# Mutating a nanobody against a DUF302 protein

The target was a DUF302 domain-containing protein from Planococcaceae, possibly one domain of a longer chain, and the starting binder was a 112-residue nanobody.

Target sequence: MNTYIKETTKTRNEAIQAIEISLQQAKFGVLWNFDLSAKLEEKGVQPPAPYTVLEVCKPSIAANVLNESLLAGAFLPCKIVVYEEDEVIKIAMPLPTKLMEGFDNERILTEVKEAEQQLIRCIDQAAD

Starting nanobody: EVQLVESGGGLVQAGGSLRLSCVASGISVDGYMMAWYRQPPGNERDWVATINDLGTYYADSVKGRFTVSRDNAKNTLYLQMNSLEPEDTATYYCWDWMTDIWGQGTLVTVSS

The two are predicted to dock like this:
Amino acid sequence: MNTYIKETTKTRNEAIQAIEISLQQAKFGVLWNFDLSAKLEEKGVQPPAPYTVLEVCKPSIAANVLNESLLAGAFLPCKIVVYEEDEVIKIAMPLPTKLMEGFDNERILTEVKEAEQQLIRCIDQAAD
Amino acid sequence: EVQLVESGGGLVQAGGSLRLSCVASGISVDGYMMAWYRQPPGNERDWVATINDLGTYYADSVKGRFTVSRDNAKNTLYLQMNSLEPEDTATYYCWDWMTDIWGQGTLVTVSS
């Protein structure tokens, strides 16, 4: 699976705040912010590392993808994760163009490529 | 038909306060993501604050001075602006994420 990954010197919480801000500036909504590692600890399961999952969306892109294929909606919304690995904080996103290339649909790929490019810029800005 | 109408702008001295209102029709301010943006004279429209189901979020330049809130009974989004500075001079717009609809804006001028 092809994934965009960026390292940052920020703490995990600072990186989450930075990505949420850059997403707002790009008009992406954060639909879900889930501290998976904290949830595992709450339930008595030791997580291997601090780990947060974000789900992000721009309604027009989502609507255009669904209009082409309802099944493609299974890959929506876009997912960004913020986690610690080897004492470094990483911001990572599975590339929507790679997730959806199997649909062999040019309109889907055009929509998600635009979203992907915008989201990569958001991640780059947040990591700086 | 979705409409957003901002009001409450005006001329204020530095250090002063204003409260902006955005009255929504055709949508509810509850349950969706809405935001305030501002456009300083001769500049691009900048994000200011967001309210959604997860909470409230602020640009660094306004954090601690501005507060976004909503009143479901009046279907109105608010921006409380305190400790205003000349750099806050701009036309302020409310924006609805789901519909991508903007209001017409309300001008805030902060004088020295």

Residues are numbered sequentially along each chain, with no antibody numbering scheme. Every structure and binding outcome here was computed, and none was tested in an experiment.

The nanobody sat across a target helix and the loop and strand that follow it. Its framework residues Y37 and W47, with T50 and Y57 of CDR2, met the helix between E20 and Q25. M33 of CDR1 and L54 of CDR2 lay along the strand. W97 and M98 of CDR3 reached the target's P59, while the nanobody's W95, D100 and W102 gathered around the target's K27.

Each candidate carried one new mutation and was compared with the running best, initially this design.

## L54Y

L54Y, in CDR2, left predicted binding about the same. Leucine had rested against the target's V30 and W32. Tyrosine kept W32, added N33 and hydrogen-bonded to the backbone of L31 and N33, but gave up V30, while the nanobody's W47 lost the target's Q25. Gains and losses may have cancelled, and leucine stayed.

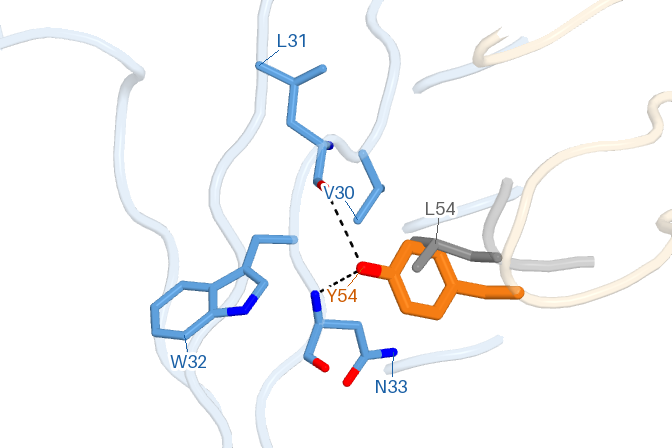
L54Y beside the target's V30, L31, W32 and N33, with the old side chain in gray, the new one in orange and target residues in blue. Each close-up shows one of several predicted models, with close polar atoms joined by dashes; the description keeps to bonds found in a majority of the models.

## W97V

The CDR3 mutation W97V was predicted to diminish binding sharply. Tryptophan had hydrogen-bonded to the backbone of the target's K27 and spread across G29, L31, C57 and P59. With valine, the nanobody could not be placed reliably, probably because so short a side chain cannot span that surface.

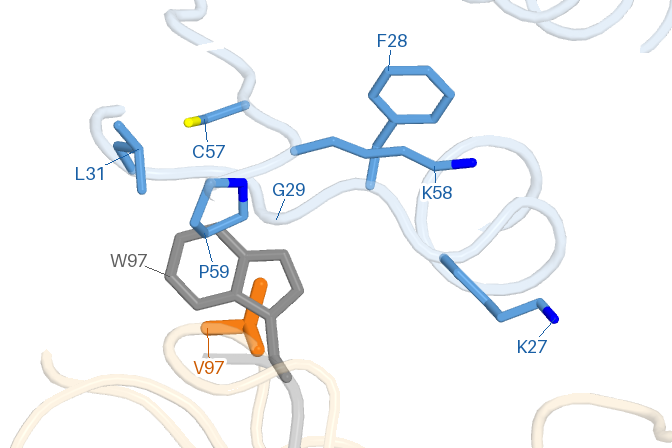
W97V with the target's K27, G29, L31, C57 and P59.

## T50G

T50G, in CDR2, was predicted to boost binding and became the running best. Threonine had pressed against the target's Q24 and hydrogen-bonded to it, whereas glycine only grazed it.

Nearby, the nanobody's M33 shifted from target G29 to Q24, L54 traded V30 for N33, Y57 reached Q17, and Y37 lost its bond to the Q24 backbone. Removing the side chain may have let the helix settle more comfortably, even at the cost of hydrogen bonds.

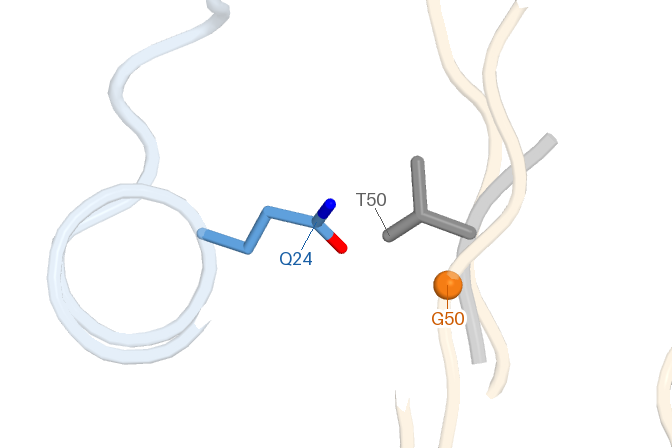
T50G next to the target's Q24.

## Y57H

Predicted binding diminished with Y57H, also in CDR2. Tyrosine had lain along the target helix, covering Q17, E20, I21 and Q24. Histidine made hydrogen bonds to E20 and Q24 but no longer reached Q17, and the nanobody's W97 lost a contact with target F28. The new bonds apparently could not make up for a smaller ring.

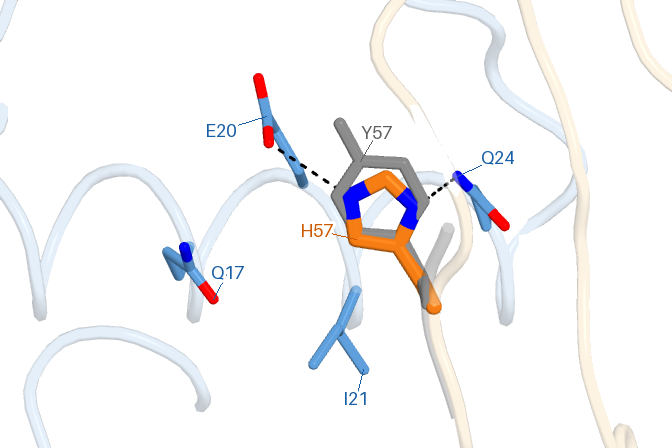
Y57H against the target's Q17, E20, I21 and Q24.

## Y57F

Y57F made no real difference to predicted binding. Phenylalanine covered the same four helix residues as tyrosine, suggesting that the ring mattered and the hydroxyl was dispensable. The running best kept tyrosine.

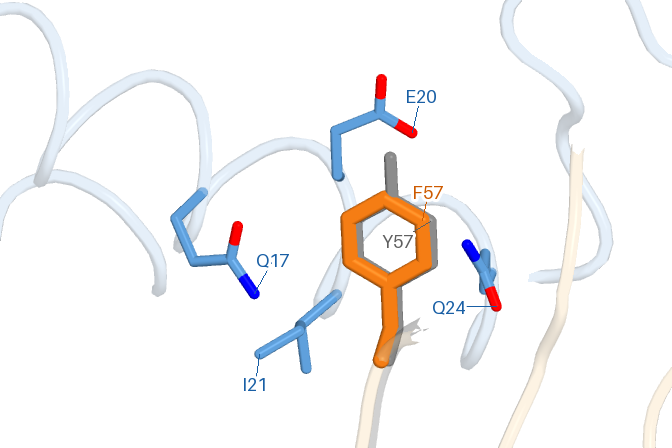
Y57F alongside target residues Q17, E20, I21 and Q24.

## Y57M

The next candidate, Y57M, was predicted to diminish binding. Methionine held on to the target's E20 and I21 but lost Q17 and Q24, although the nanobody's W47 picked up a hydrogen bond to Q24. A flexible hydrophobic chain seemed a poor substitute for a broad, flat ring.

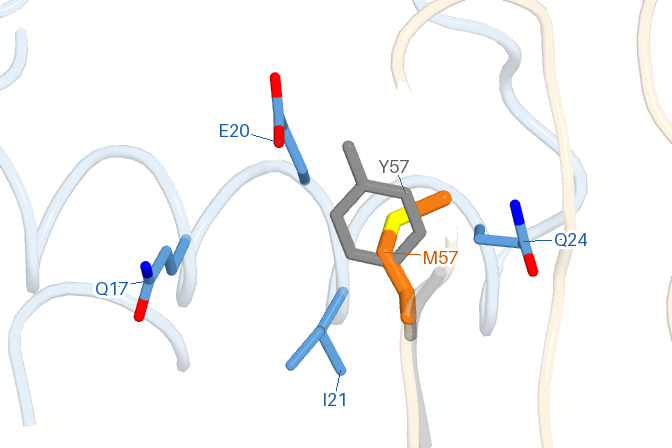
Y57M with Q17, E20, I21 and Q24 of the target.

## Y57R

With Y57R, predicted binding diminished. Arginine formed a salt bridge with the target's E20 and still touched I21 and Q24, but Q17 dropped out. Pairing charges here evidently did not repay the loss of the ring.

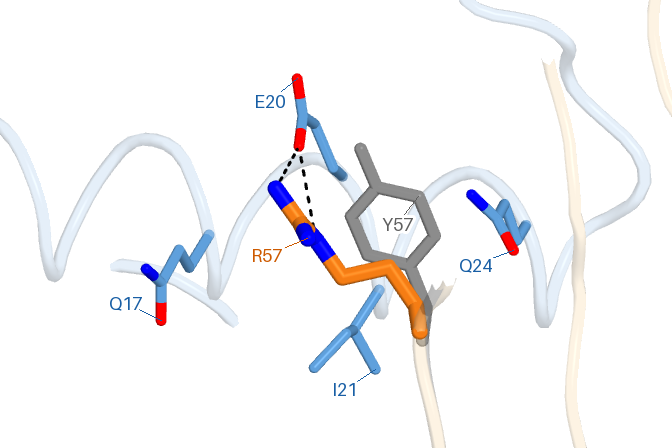
Y57R near the target's Q17, E20, I21 and Q24.

## G50N

G50N was predicted to diminish binding greatly. Asparagine brought back close contact and a hydrogen bond with the target's Q24, which glycine had hardly reached. However, the nanobody's Y57 lost target Q17 and I21, and W97 lost F28. The added side chain may have nudged these aromatic neighbours out of place.

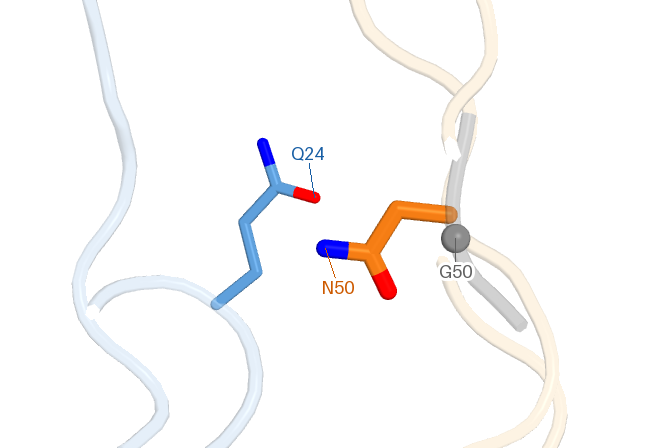
G50N beside Q24 of the target.

## Y57T

Y57T diminished binding in the prediction. Of tyrosine's four partners on the target helix, threonine retained only Q24, to which it hydrogen-bonded. Like histidine, methionine and arginine, it missed Q17, supporting the idea that this position needed a large ring lying along the helix.

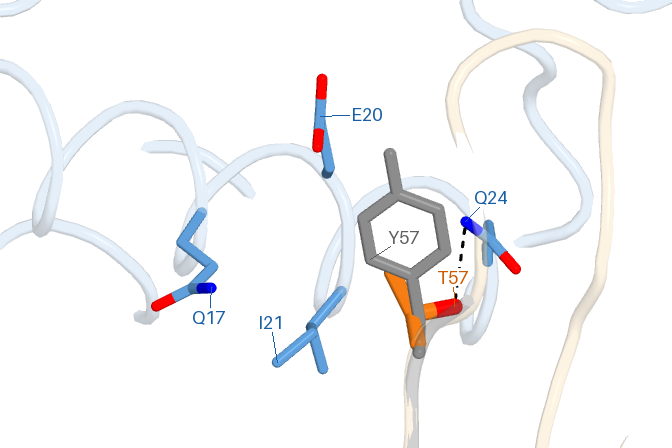
Y57T facing target residues Q17, E20, I21 and Q24.

## G50Y

A steep drop in binding was predicted for G50Y. Where glycine had left room beside the target's Q24, tyrosine yielded no dependable model of the complex. Its bulk most likely did not fit against the helix.

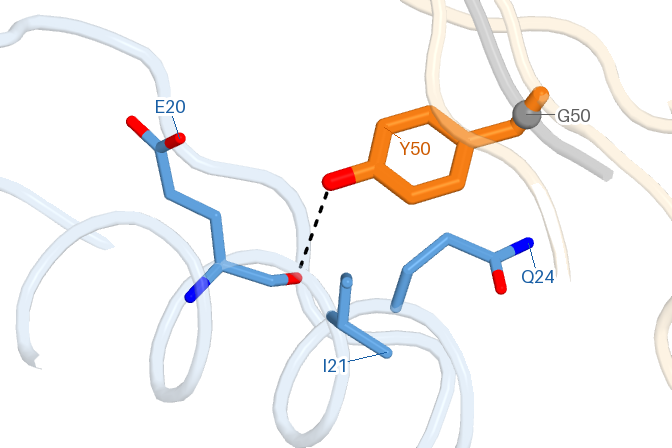
G50Y with the target's E20, I21 and Q24.

## W97Y

W97Y was predicted to diminish binding by a wide margin. In the running best, tryptophan hydrogen-bonded to the target backbone at K27 and C57 and covered F28, G29, L31, C57 and P59. Tyrosine kept the C57 bond and touched F28, G29 and P59, but lost the K27 bond and L31. The nanobody's M98 also came away from P59. A single ring appeared too small to do the indole's job.

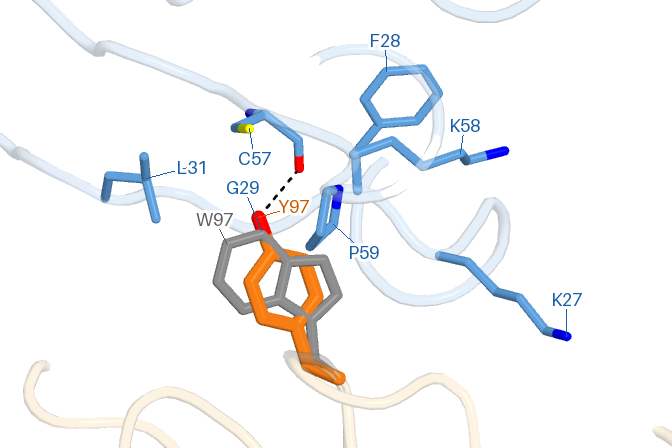
W97Y among the target's K27, F28, G29, L31, C57 and P59.

## Y32G

Predicted binding was essentially unchanged by Y32G, in CDR1. Tyrosine had leaned on the target's L31, and glycine made no lasting contact. That interaction may have been peripheral, or offset by gains such as a salt bridge between the nanobody's D100 and target K27. The mutation was not kept.

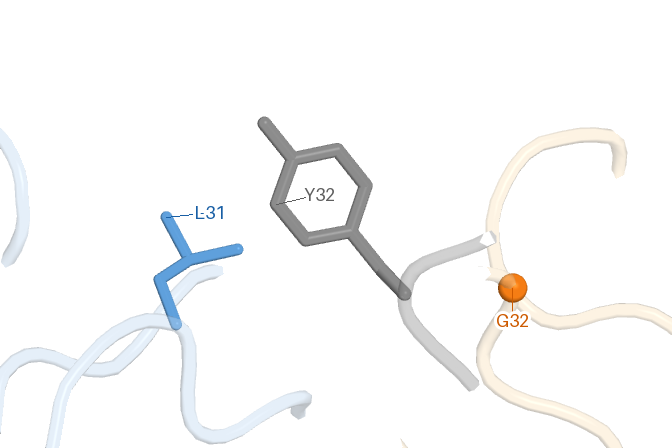
Y32G near the target's L31.

## M33Q

M33Q, one position along CDR1, was predicted to boost binding and joined T50G in the running best. Glutamine preserved methionine's contact with the target's Q24 and added a hydrogen bond to the backbone of target F28. The nanobody's L54 regained V30, while W97 lost its bond to target C57. An amide of similar length to methionine plausibly suited this spot because it could satisfy an exposed backbone group.

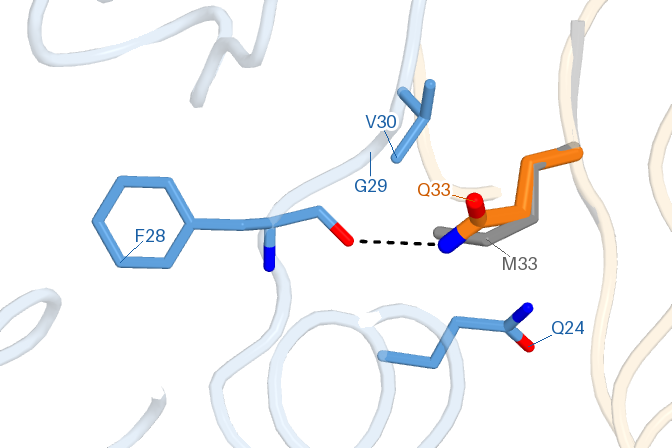
M33Q with target residues Q24, F28, G29 and V30.

## W97S

For W97S, the prediction was severely diminished binding. Tryptophan's bond to the target's K27 and its broad contact from F28 to P59 gave way to a complex with no trustworthy arrangement. Together with valine and tyrosine, serine pointed to the full indole as an anchor.

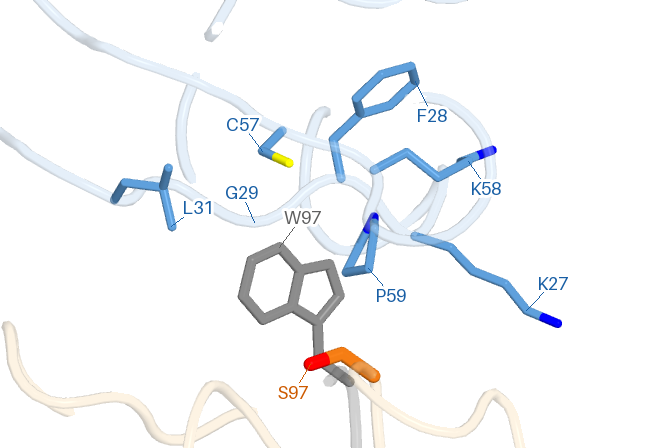
W97S amid the target's K27, F28, G29, L31, C57 and P59.

## L54R

A boost in binding was predicted for L54R, which was carried into the running best. Arginine retained leucine's contacts with the target's V30 and N33, then added a hydrogen bond to the V30 backbone and a salt bridge with E20.

Its long chain probably stood in for leucine while its charged tip reached the helix. Unlike Y57R, it paired with E20 without sacrificing a ring, and unlike L54Y on the starting design, it kept V30.

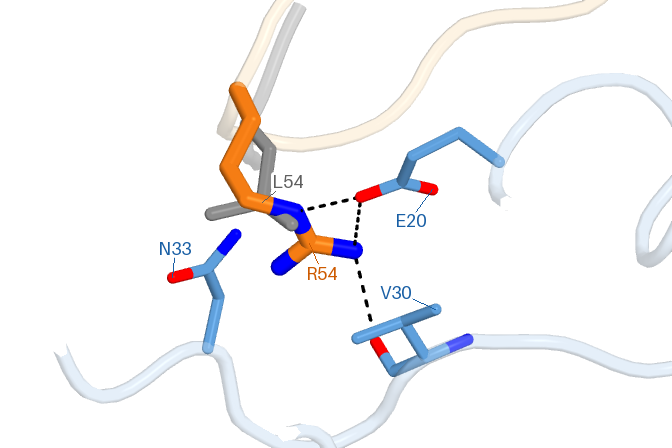
L54R with the target's E20, V30 and N33.

## S28T

S28T, in CDR1, had no appreciable effect on predicted binding. Neither serine nor threonine made a persistent contact with the target, so the extra methyl group presumably had nothing to act on. Serine stayed.

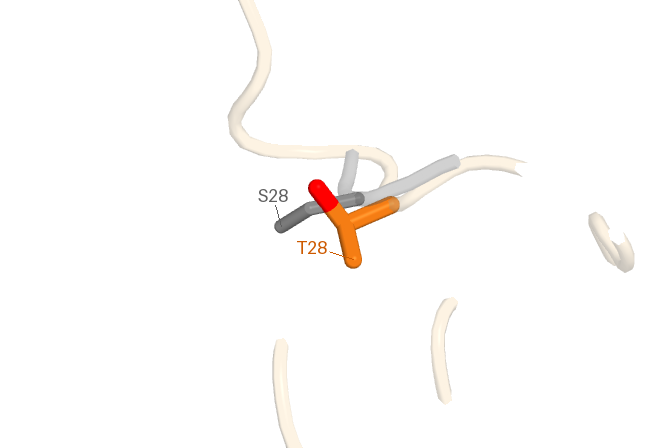
S28T, with no target residue close enough to be drawn.

## G50S

G50S was predicted to diminish binding substantially. Serine sat closer to the target's Q24 than glycine had and hydrogen-bonded to it. The nanobody's Q33 and Y37 also gained bonds to that residue, while Y57 lost contact with it.

Even a small side chain may have disturbed the fit against the helix, though the contacts do not explain why the penalty was so large. Glycine remained.

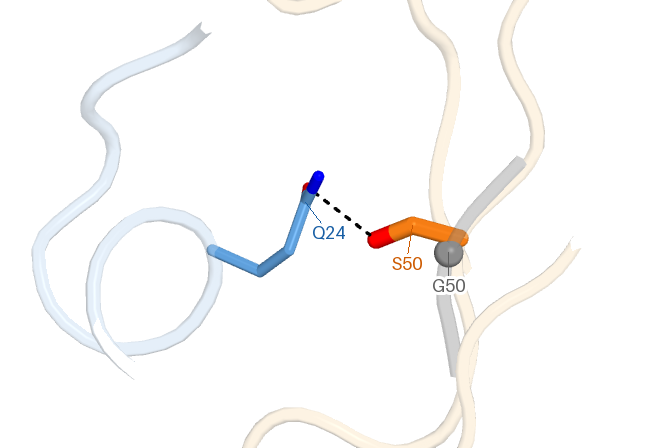
G50S alongside the target's Q24.

## What this target wants from a binder

The best design overall was M33Q+T50G+L54R. It was predicted to bind far better than the starting nanobody, with a confidently modelled interface.

Final nanobody: EVQLVESGGGLVQAGGSLRLSCVASGISVDGYQMAWYRQPPGNERDWVAGINDRGTYYADSVKGRFTVSRDNAKNTLYLQMNSLEPEDTATYYCWDWMTDIWGQGTLVTVSS

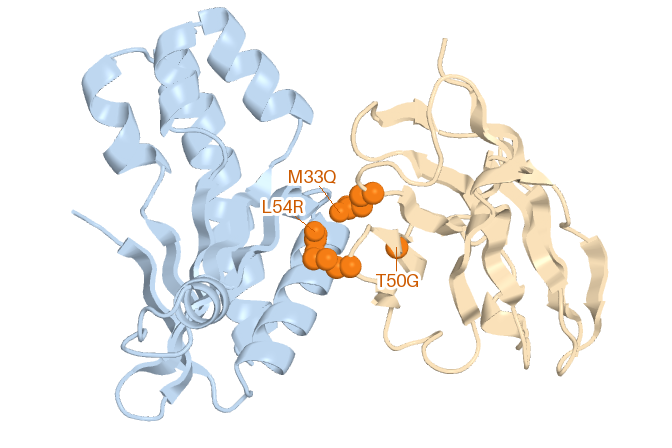
The final complex, with the target in pale blue, the nanobody in pale orange and the side chains that differ from the start as orange spheres.

The predictions favored two aromatic anchors on the nanobody: tryptophan at 97, spanning the target's K27 backbone, L31 and P59, and tyrosine or phenylalanine at 57, covering the helix from Q17 to Q24. At position 50 they favored glycine, leaving room for the target's Q24.

Polar groups were favored where they added to existing contacts, with glutamine at 33 bonding to the target's F28 backbone and arginine at 54 linking V30 to E20. Nanobody positions 28 and 32 tolerated the mutations tried. W47 against the helix, W95 and W102 against K27, M98 against P59 and N52 bonded to E20 completed the interface, but were never varied.

The predictions argued against shrinking W97, giving up the six-membered ring at 57, or adding a side chain at 50. In these models, a new hydrogen bond or salt bridge did not compensate for spoiling the fit of an aromatic anchor.